Q: How does the starting nanobody sit on its target, an Spx/MgsR family transcriptional regulator from Gammaproteobacteria?

Target: MIKLYGIKNCDTVRKARKWLEQKGIEHTFTDYRDEPLSKSELNGWYDAVGDKLLNKRSTTWKQLSDAERSADSKDAIVGLLAQHPTLIKRPVLVKADTVHVGFSDKDYQQFF

Starting nanobody: EVQLVESGGGLVQAGGSLRLSCVASGIYFFGDGMAWYRQPPGNERDWVATIGDRGTAYADSVKGRFTVSRDNAKNTLYLQMNSLEPEDTATYYCWDDDREIWGQGTLVTVSS

A: The structures and binding effects here all come from computationally rating modelled interfaces, not from measurement. Numbering is sequential along each chain, with no antibody scheme.

The binder's CDR3 lies across the target's Cys10 to Thr12, Arg57 to Thr59, and Arg90, with binder Asp97 hydrogen-bonded to Thr59. CDR2 and framework Trp47 meet the target helix carrying Thr59, Lys62 and Gln63. Binder Asp32 and Asp98 both form salt bridges with target Arg33.

Q: Does aspartate in place of the binder's Glu100 leave binding increased, decreased or unchanged?

A: Increased, by prediction, so this variant becomes the current lead. Glutamate packs on target Cys10 and Arg90 and pairs with Arg90. The shorter acid keeps the hydrogen bond to target Thr12 but pairs with target Arg57 instead. Binder Arg54 also gains contacts with target Gln63 and Glu68, so the benefit may not be purely local.

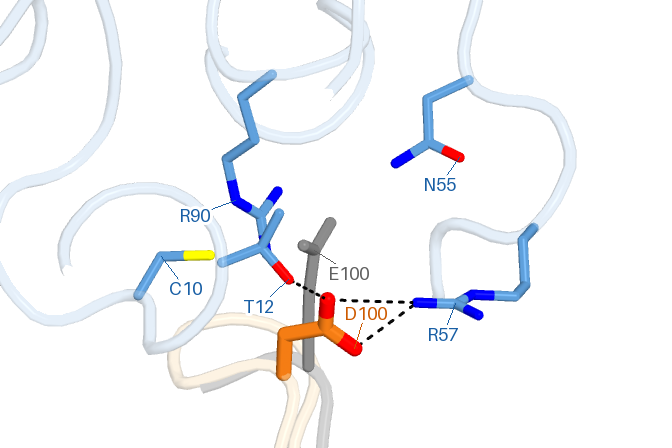
Aspartate (orange) in place of Glu100 (gray), with target Cys10, Thr12, Asn55, Arg57 and Arg90 in blue. In every panel, a dashed line is a polar contact in that particular model; the discussion ignores those that don't recur across predictions.

Q: Take tyrosine in place of Arg54, glutamine in place of Asp97 and leucine in place of Arg99. Is the effect on affinity positive, negative or null?

A: Strongly negative in the prediction, with no reliable pose. The mutations remove the charges that pair binder Arg54 with target Glu68 and binder Asp97 with target Arg90. Either loss could matter, but the three changes cannot be separated.

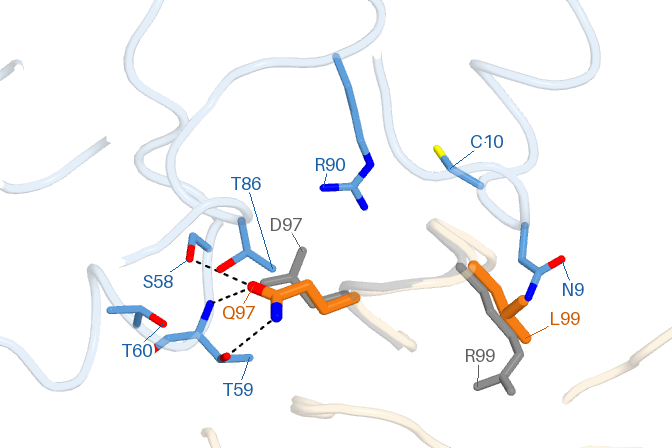
Glutamine in place of Asp97 and leucine in place of Arg99, with target Asn9, Cys10, Thr59 and Arg90.

Q: Would threonine in place of Gly52 hurt the binder's grip?

A: No, predicted binding holds about steady, and the mutation is not kept. Glycine only grazes target Gln63, whereas threonine hydrogen-bonds to it and packs against it and Thr59. Binder Arg54, however, trades target Gln63 and Glu68 for Thr60, so gains and losses may cancel.

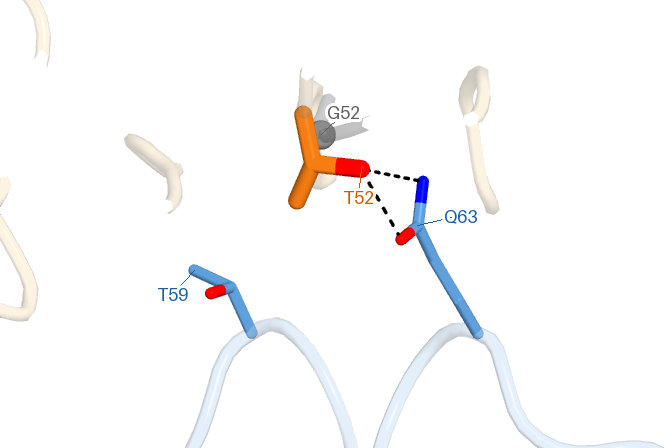
Threonine in place of Gly52, with target Thr59 and Gln63.

Q: Might threonine in place of Asp97 be expected to bind more poorly?

A: Yes, far poorer binding is expected, and no dependable pose emerges. The aspartate hydrogen-bonds to both the backbone and side chain of target Thr59 and forms a salt bridge with target Arg90. A neutral, branched threonine probably cannot reproduce that network.

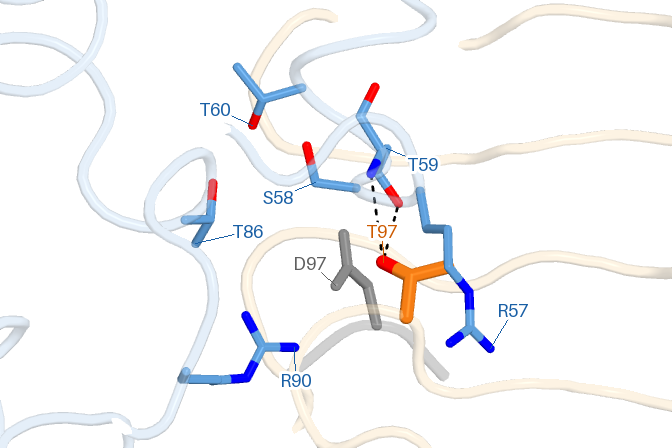
Threonine in place of Asp97, with target Ser58, Thr59 and Arg90.

Q: How would you classify the effect of proline in place of Gly55?

A: Predicted binding is decreased. The backbone hydrogen bond to target Gln63 survives, but binder Ala57 comes away from target Lys62. This part of CDR2 may need glycine's backbone freedom, which proline's ring removes.

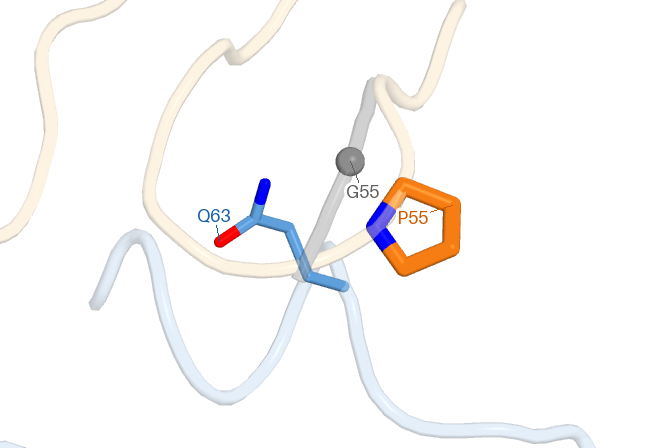
Proline in place of Gly55, with target Gln63.

Q: Is the effect of glutamine in place of Asp32 positive, negative or null?

A: Roughly null, as modelled, so the current lead stands. Glutamine still packs on target Thr86 but gives up the salt bridge to target Arg33 and hydrogen bonds to target Thr59 and Thr86. Those polar contacts appear dispensable.

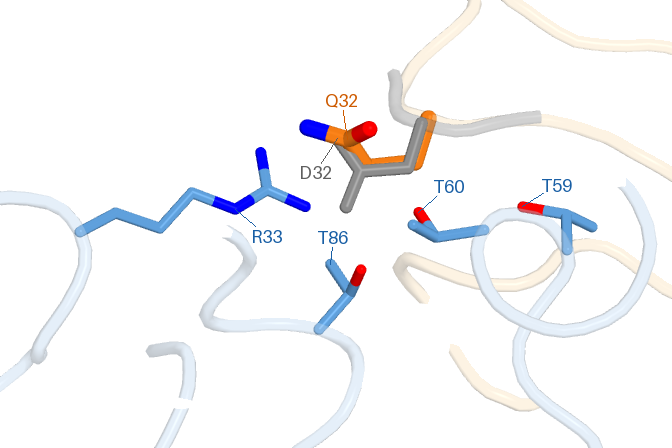
Glutamine in place of Asp32, with target Arg33, Thr59 and Thr86.

Q: Would tyrosine in place of Ile101 hurt the grip?

A: Yes, it is predicted to weaken binding greatly. Isoleucine packs against target Asp11, while tyrosine hardly reaches it, and binder Arg54 loses its backbone hydrogen bond to target Gln63. The ring may fit poorly, though these changes don't fully explain so large a drop.

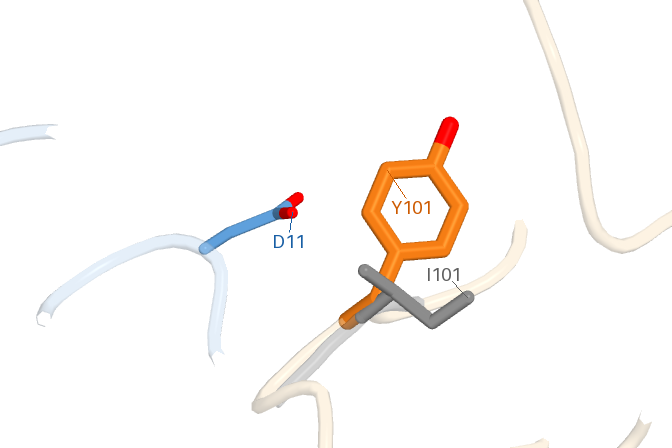
Tyrosine in place of Ile101, with target Asp11.

Q: Might glutamate in place of Gly55 bind more poorly?

A: Yes, much poorer binding is expected. The backbone hydrogen bond to target Gln63 goes, and neighbouring binder Arg54 loses both Gln63 and its salt bridge with target Glu68. Together with the proline result, this suggests that the loop's shape depends on glycine.

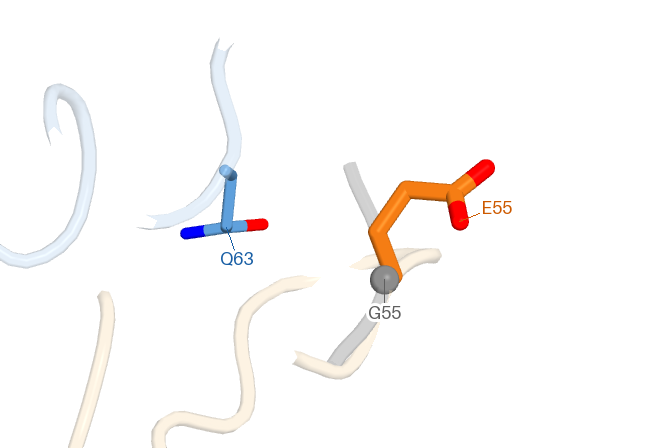
Glutamate in place of Gly55, with target Gln63.

Q: With glutamate in place of Thr50, is binding increased, decreased or unchanged?

A: Sharply decreased in the prediction, with no trustworthy pose. Threonine nestles against target Thr59, Lys62 and Gln63. A longer, charged side chain is probably hard to bury there, even beside a lysine.

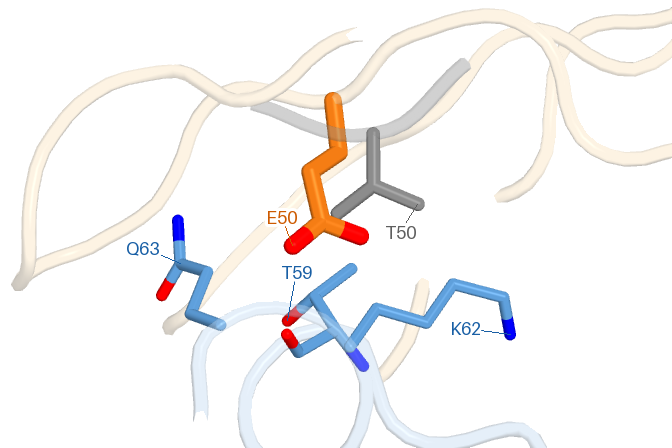
Glutamate in place of Thr50, with target Thr59, Lys62 and Gln63.

Q: Consider isoleucine in place of Asp32, serine in place of Asp53 and glutamine in place of Asp98. Positive, negative or null?

A: Positive for predicted affinity, and all three carry forward into the current lead. Isoleucine sheds aspartate's polar contacts but still packs on target Thr86. Serine, like the aspartate before it, only brushes target Gln63. Glutamine exchanges a salt bridge with target Arg33 for hydrogen bonds to target Arg33, Asn9 and Arg90, and packs on Asn9. Removing three acids may make the surface cheaper to bury, but no single mutation can take the credit.

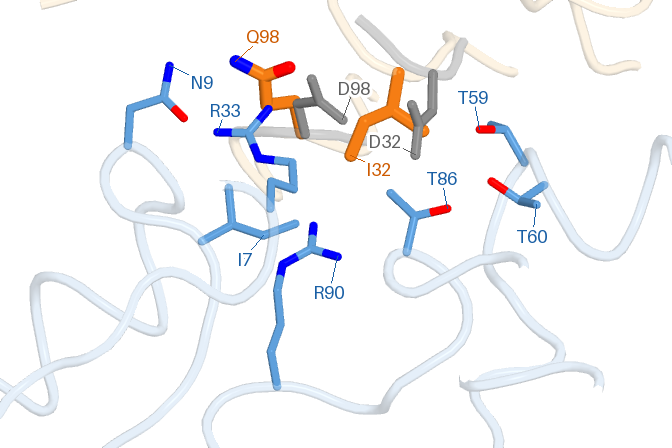
Glutamine in place of Asp98 and isoleucine in place of Asp32, with target Asn9, Arg33, Thr86 and Arg90.

Q: Would tyrosine in place of Arg99 hurt the grip?

A: No, it is predicted to improve it, and this variant becomes the current lead. The backbone-to-backbone hydrogen bond with target Asp11 remains, and tyrosine adds packing on target Asn9. Binder Asp100 also settles against target Cys10. The flat ring seems to offer this loop a better surface than flexible arginine does.

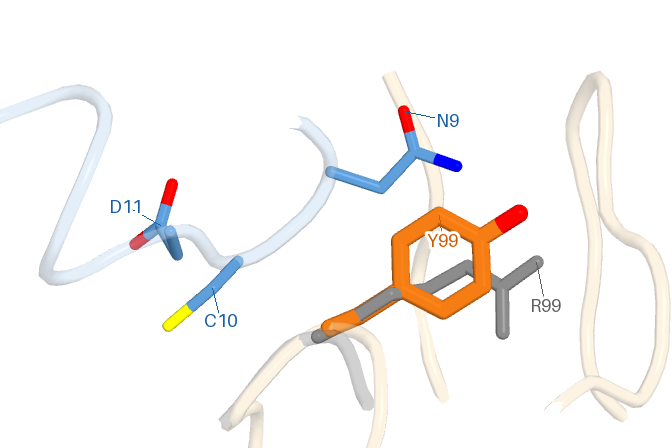
Tyrosine in place of Arg99, with target Asn9, Cys10 and Asp11.

Q: Might methionine in place of the binder's Gly33 bind more poorly?

A: Yes, far poorer binding is expected, and the model finds no convincing pose. Glycine makes only glancing contact with target Thr59, but the space beside it may be too tight for a long side chain.

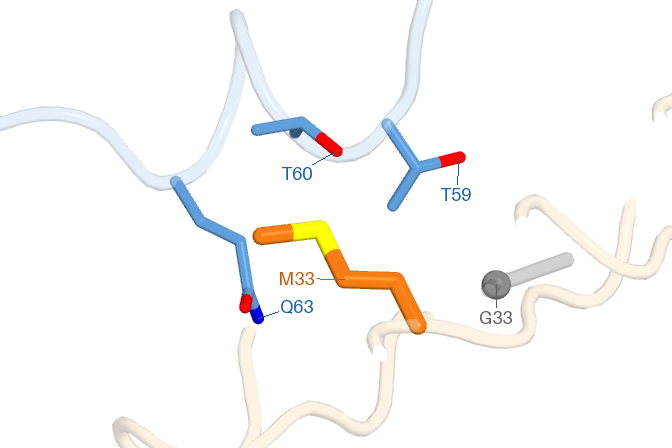
Methionine in place of Gly33, with target Thr59, Thr60 and Gln63.

Q: How would you classify arginine in place of Gly33, tyrosine in place of Thr50 and lysine in place of Arg54, taken together?

A: Predicted binding is greatly decreased, and the pose is uncertain. Two small residues facing target Thr59 become bulky, while lysine keeps the charge but not the shape of the arginine that holds target Gln63 and Glu68. Crowding is plausible, though the responsible mutation isn't isolated.

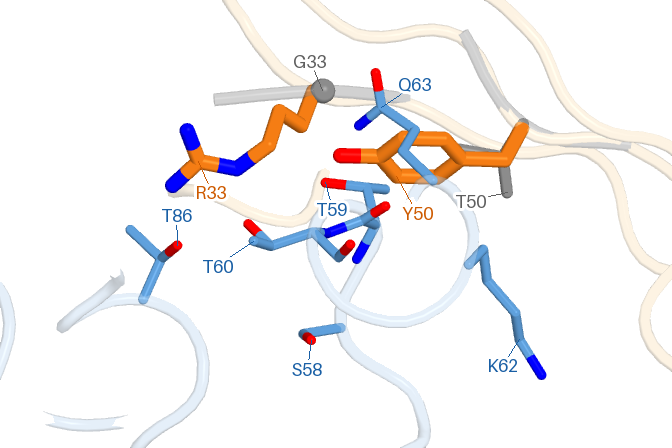
Tyrosine in place of Thr50 and arginine in place of Gly33, overlaid on the earlier design's pose, with target Thr59, Lys62 and Gln63.

Q: Is asparagine in place of Ala35 positive, negative or null for affinity?

A: Strongly negative, by prediction, with no reliable pose. Alanine just touches target Thr59. A larger, polar amide may lack room or hydrogen-bonding partners there.

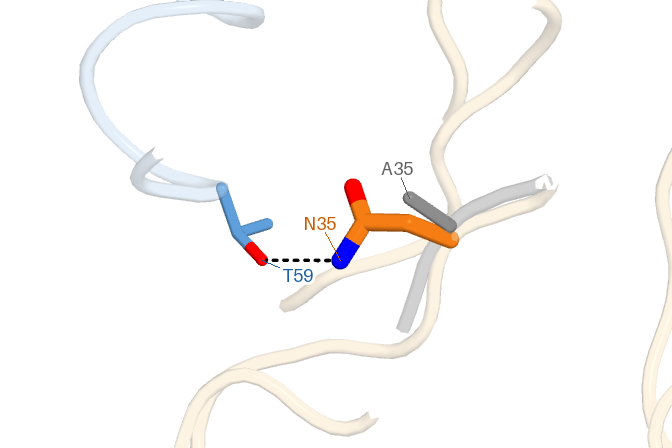
Asparagine in place of Ala35, with target Thr59.

Q: Would valine in place of Ala35 hurt the grip?

A: Yes, predicted binding weakens greatly, again without a dependable pose. Since nonpolar valine fares as poorly as asparagine, size seems the likelier constraint beside target Thr59.

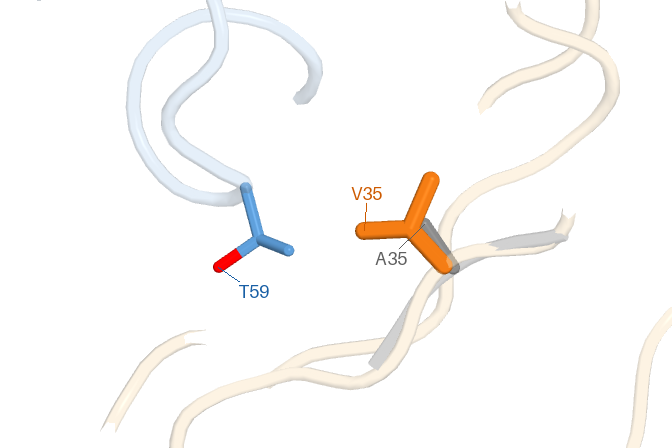
Valine in place of Ala35, overlaid on the earlier design's pose, with target Thr59.

Q: Might serine in place of Ala57, phenylalanine in place of Gln98 and arginine in place of Tyr99 bind more poorly?

A: Yes, much poorer binding is expected, with no credible pose. Serine adds polarity where alanine packs on target Lys62, phenylalanine cannot make glutamine's hydrogen bond to target Arg33, and the tyrosine ring against target Asn9 is gone. Earlier designs dock with Arg99, so that reversal alone seems unlikely to explain the result.

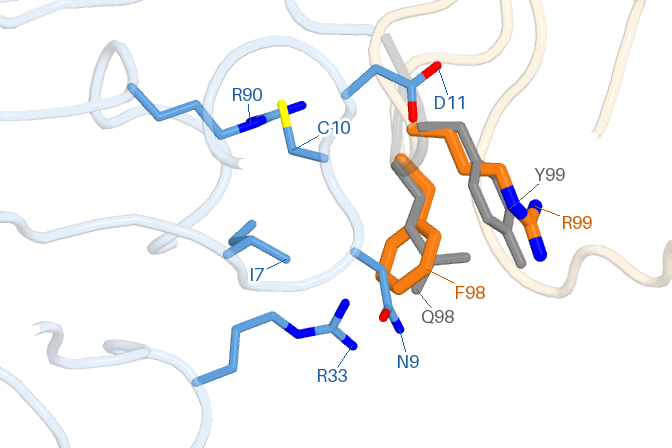
Phenylalanine in place of Gln98 and arginine in place of Tyr99, with target Asn9, Asp11 and Arg33.

Q: Does serine in place of Met34 leave binding increased, decreased or unchanged?

A: Decreased, as modelled. Both residues only skim target Thr59, so the contacts don't explain it. Methionine here usually points into a nanobody's core and may support CDR1.

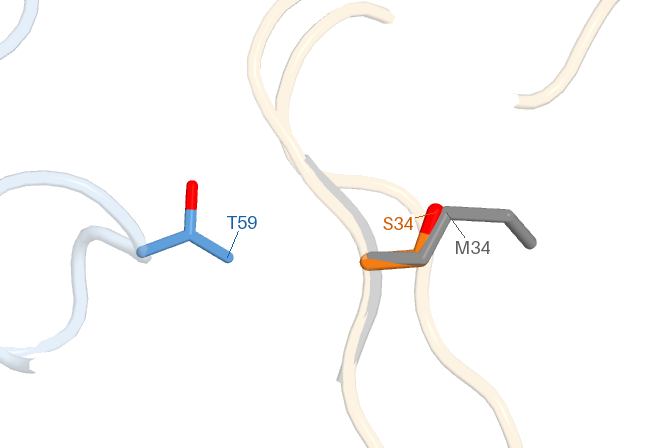
Serine in place of Met34, with target Thr59.

Q: Is leucine in place of Gly33 positive, negative or null?

A: Strongly negative in the prediction, and no clear pose forms. As with methionine, bulk probably blocks the close approach to target Thr59 that glycine allows.

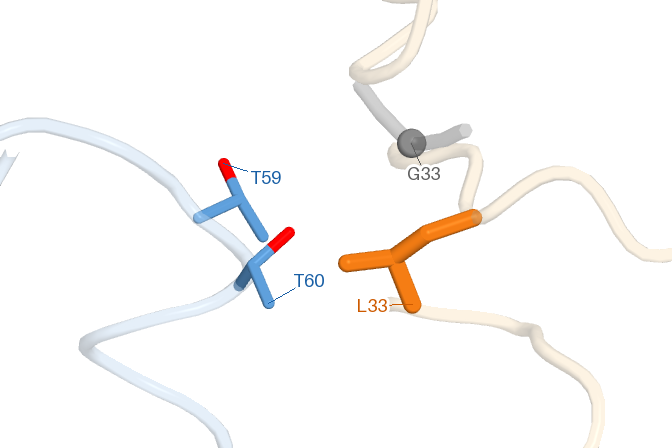
Leucine in place of Gly33, with target Thr59 and Thr60.

Q: Would leucine in place of Ile32, asparagine in place of Asp97 and serine in place of Tyr99 hurt the grip?

A: Yes, they are predicted to weaken it greatly, leaving no reliable pose. Leucine reshapes the side chain against target Thr86, asparagine lacks the charge that pairs with target Arg90, and serine removes the ring on target Asn9. The result fits a need for Asp97 but does not isolate it.

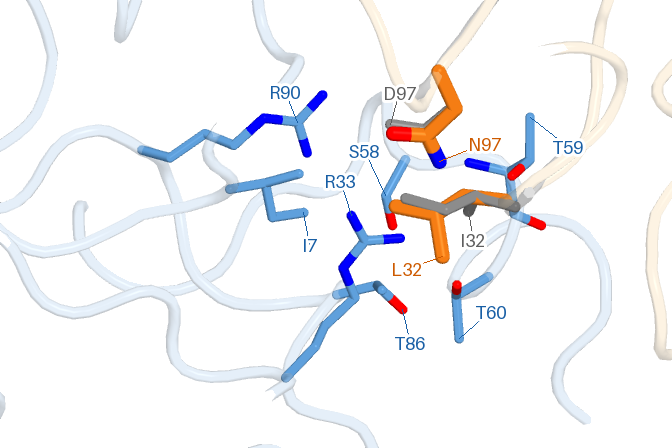
Asparagine in place of Asp97 and leucine in place of Ile32, overlaid on the earlier design's pose, with target Thr59, Thr86 and Arg90.

Q: Which design comes out best overall?

A: The one carrying Ile32, Ser53, Gln98, Tyr99 and Asp100. Its interface is modelled with confidence, and it is predicted to bind far better than the start.

Final nanobody: EVQLVESGGGLVQAGGSLRLSCVASGIYFFGIGMAWYRQPPGNERDWVATIGSRGTAYADSVKGRFTVSRDNAKNTLYLQMNSLEPEDTATYYCWDDQYDIWGQGTLVTVSS

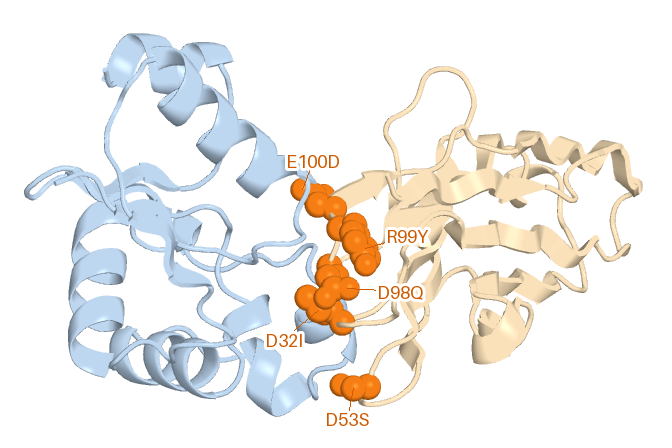
The final complex, with the target pale blue, the binder pale orange and the side chains that differ from the start as orange spheres.

Q: What does this target want from a binder?

A: The predictions favor a close fit around target Thr59, with binder Asp97 hydrogen-bonding to it and pairing with target Arg90. The binder residues facing that threonine do best small, as Gly33, Ala35 and Thr50, with Met34 retained alongside.

In CDR3 they favor the short acid Asp100 between target Thr12 and Arg57, aromatic Tyr99 on target Asn9, and aliphatic Ile101 on target Asp11. In CDR2 they favor Gly55 at target Gln63, which seems to help binder Arg54 reach target Glu68. Neutral Ile32, Ser53 and Gln98 are favored as a set, so target Arg33 does not appear to need a salt bridge.

The changes to avoid, by these predictions, are added bulk at binder positions 33, 35 and 50, a tyrosine at 101, and replacing Gly55 or Asp97.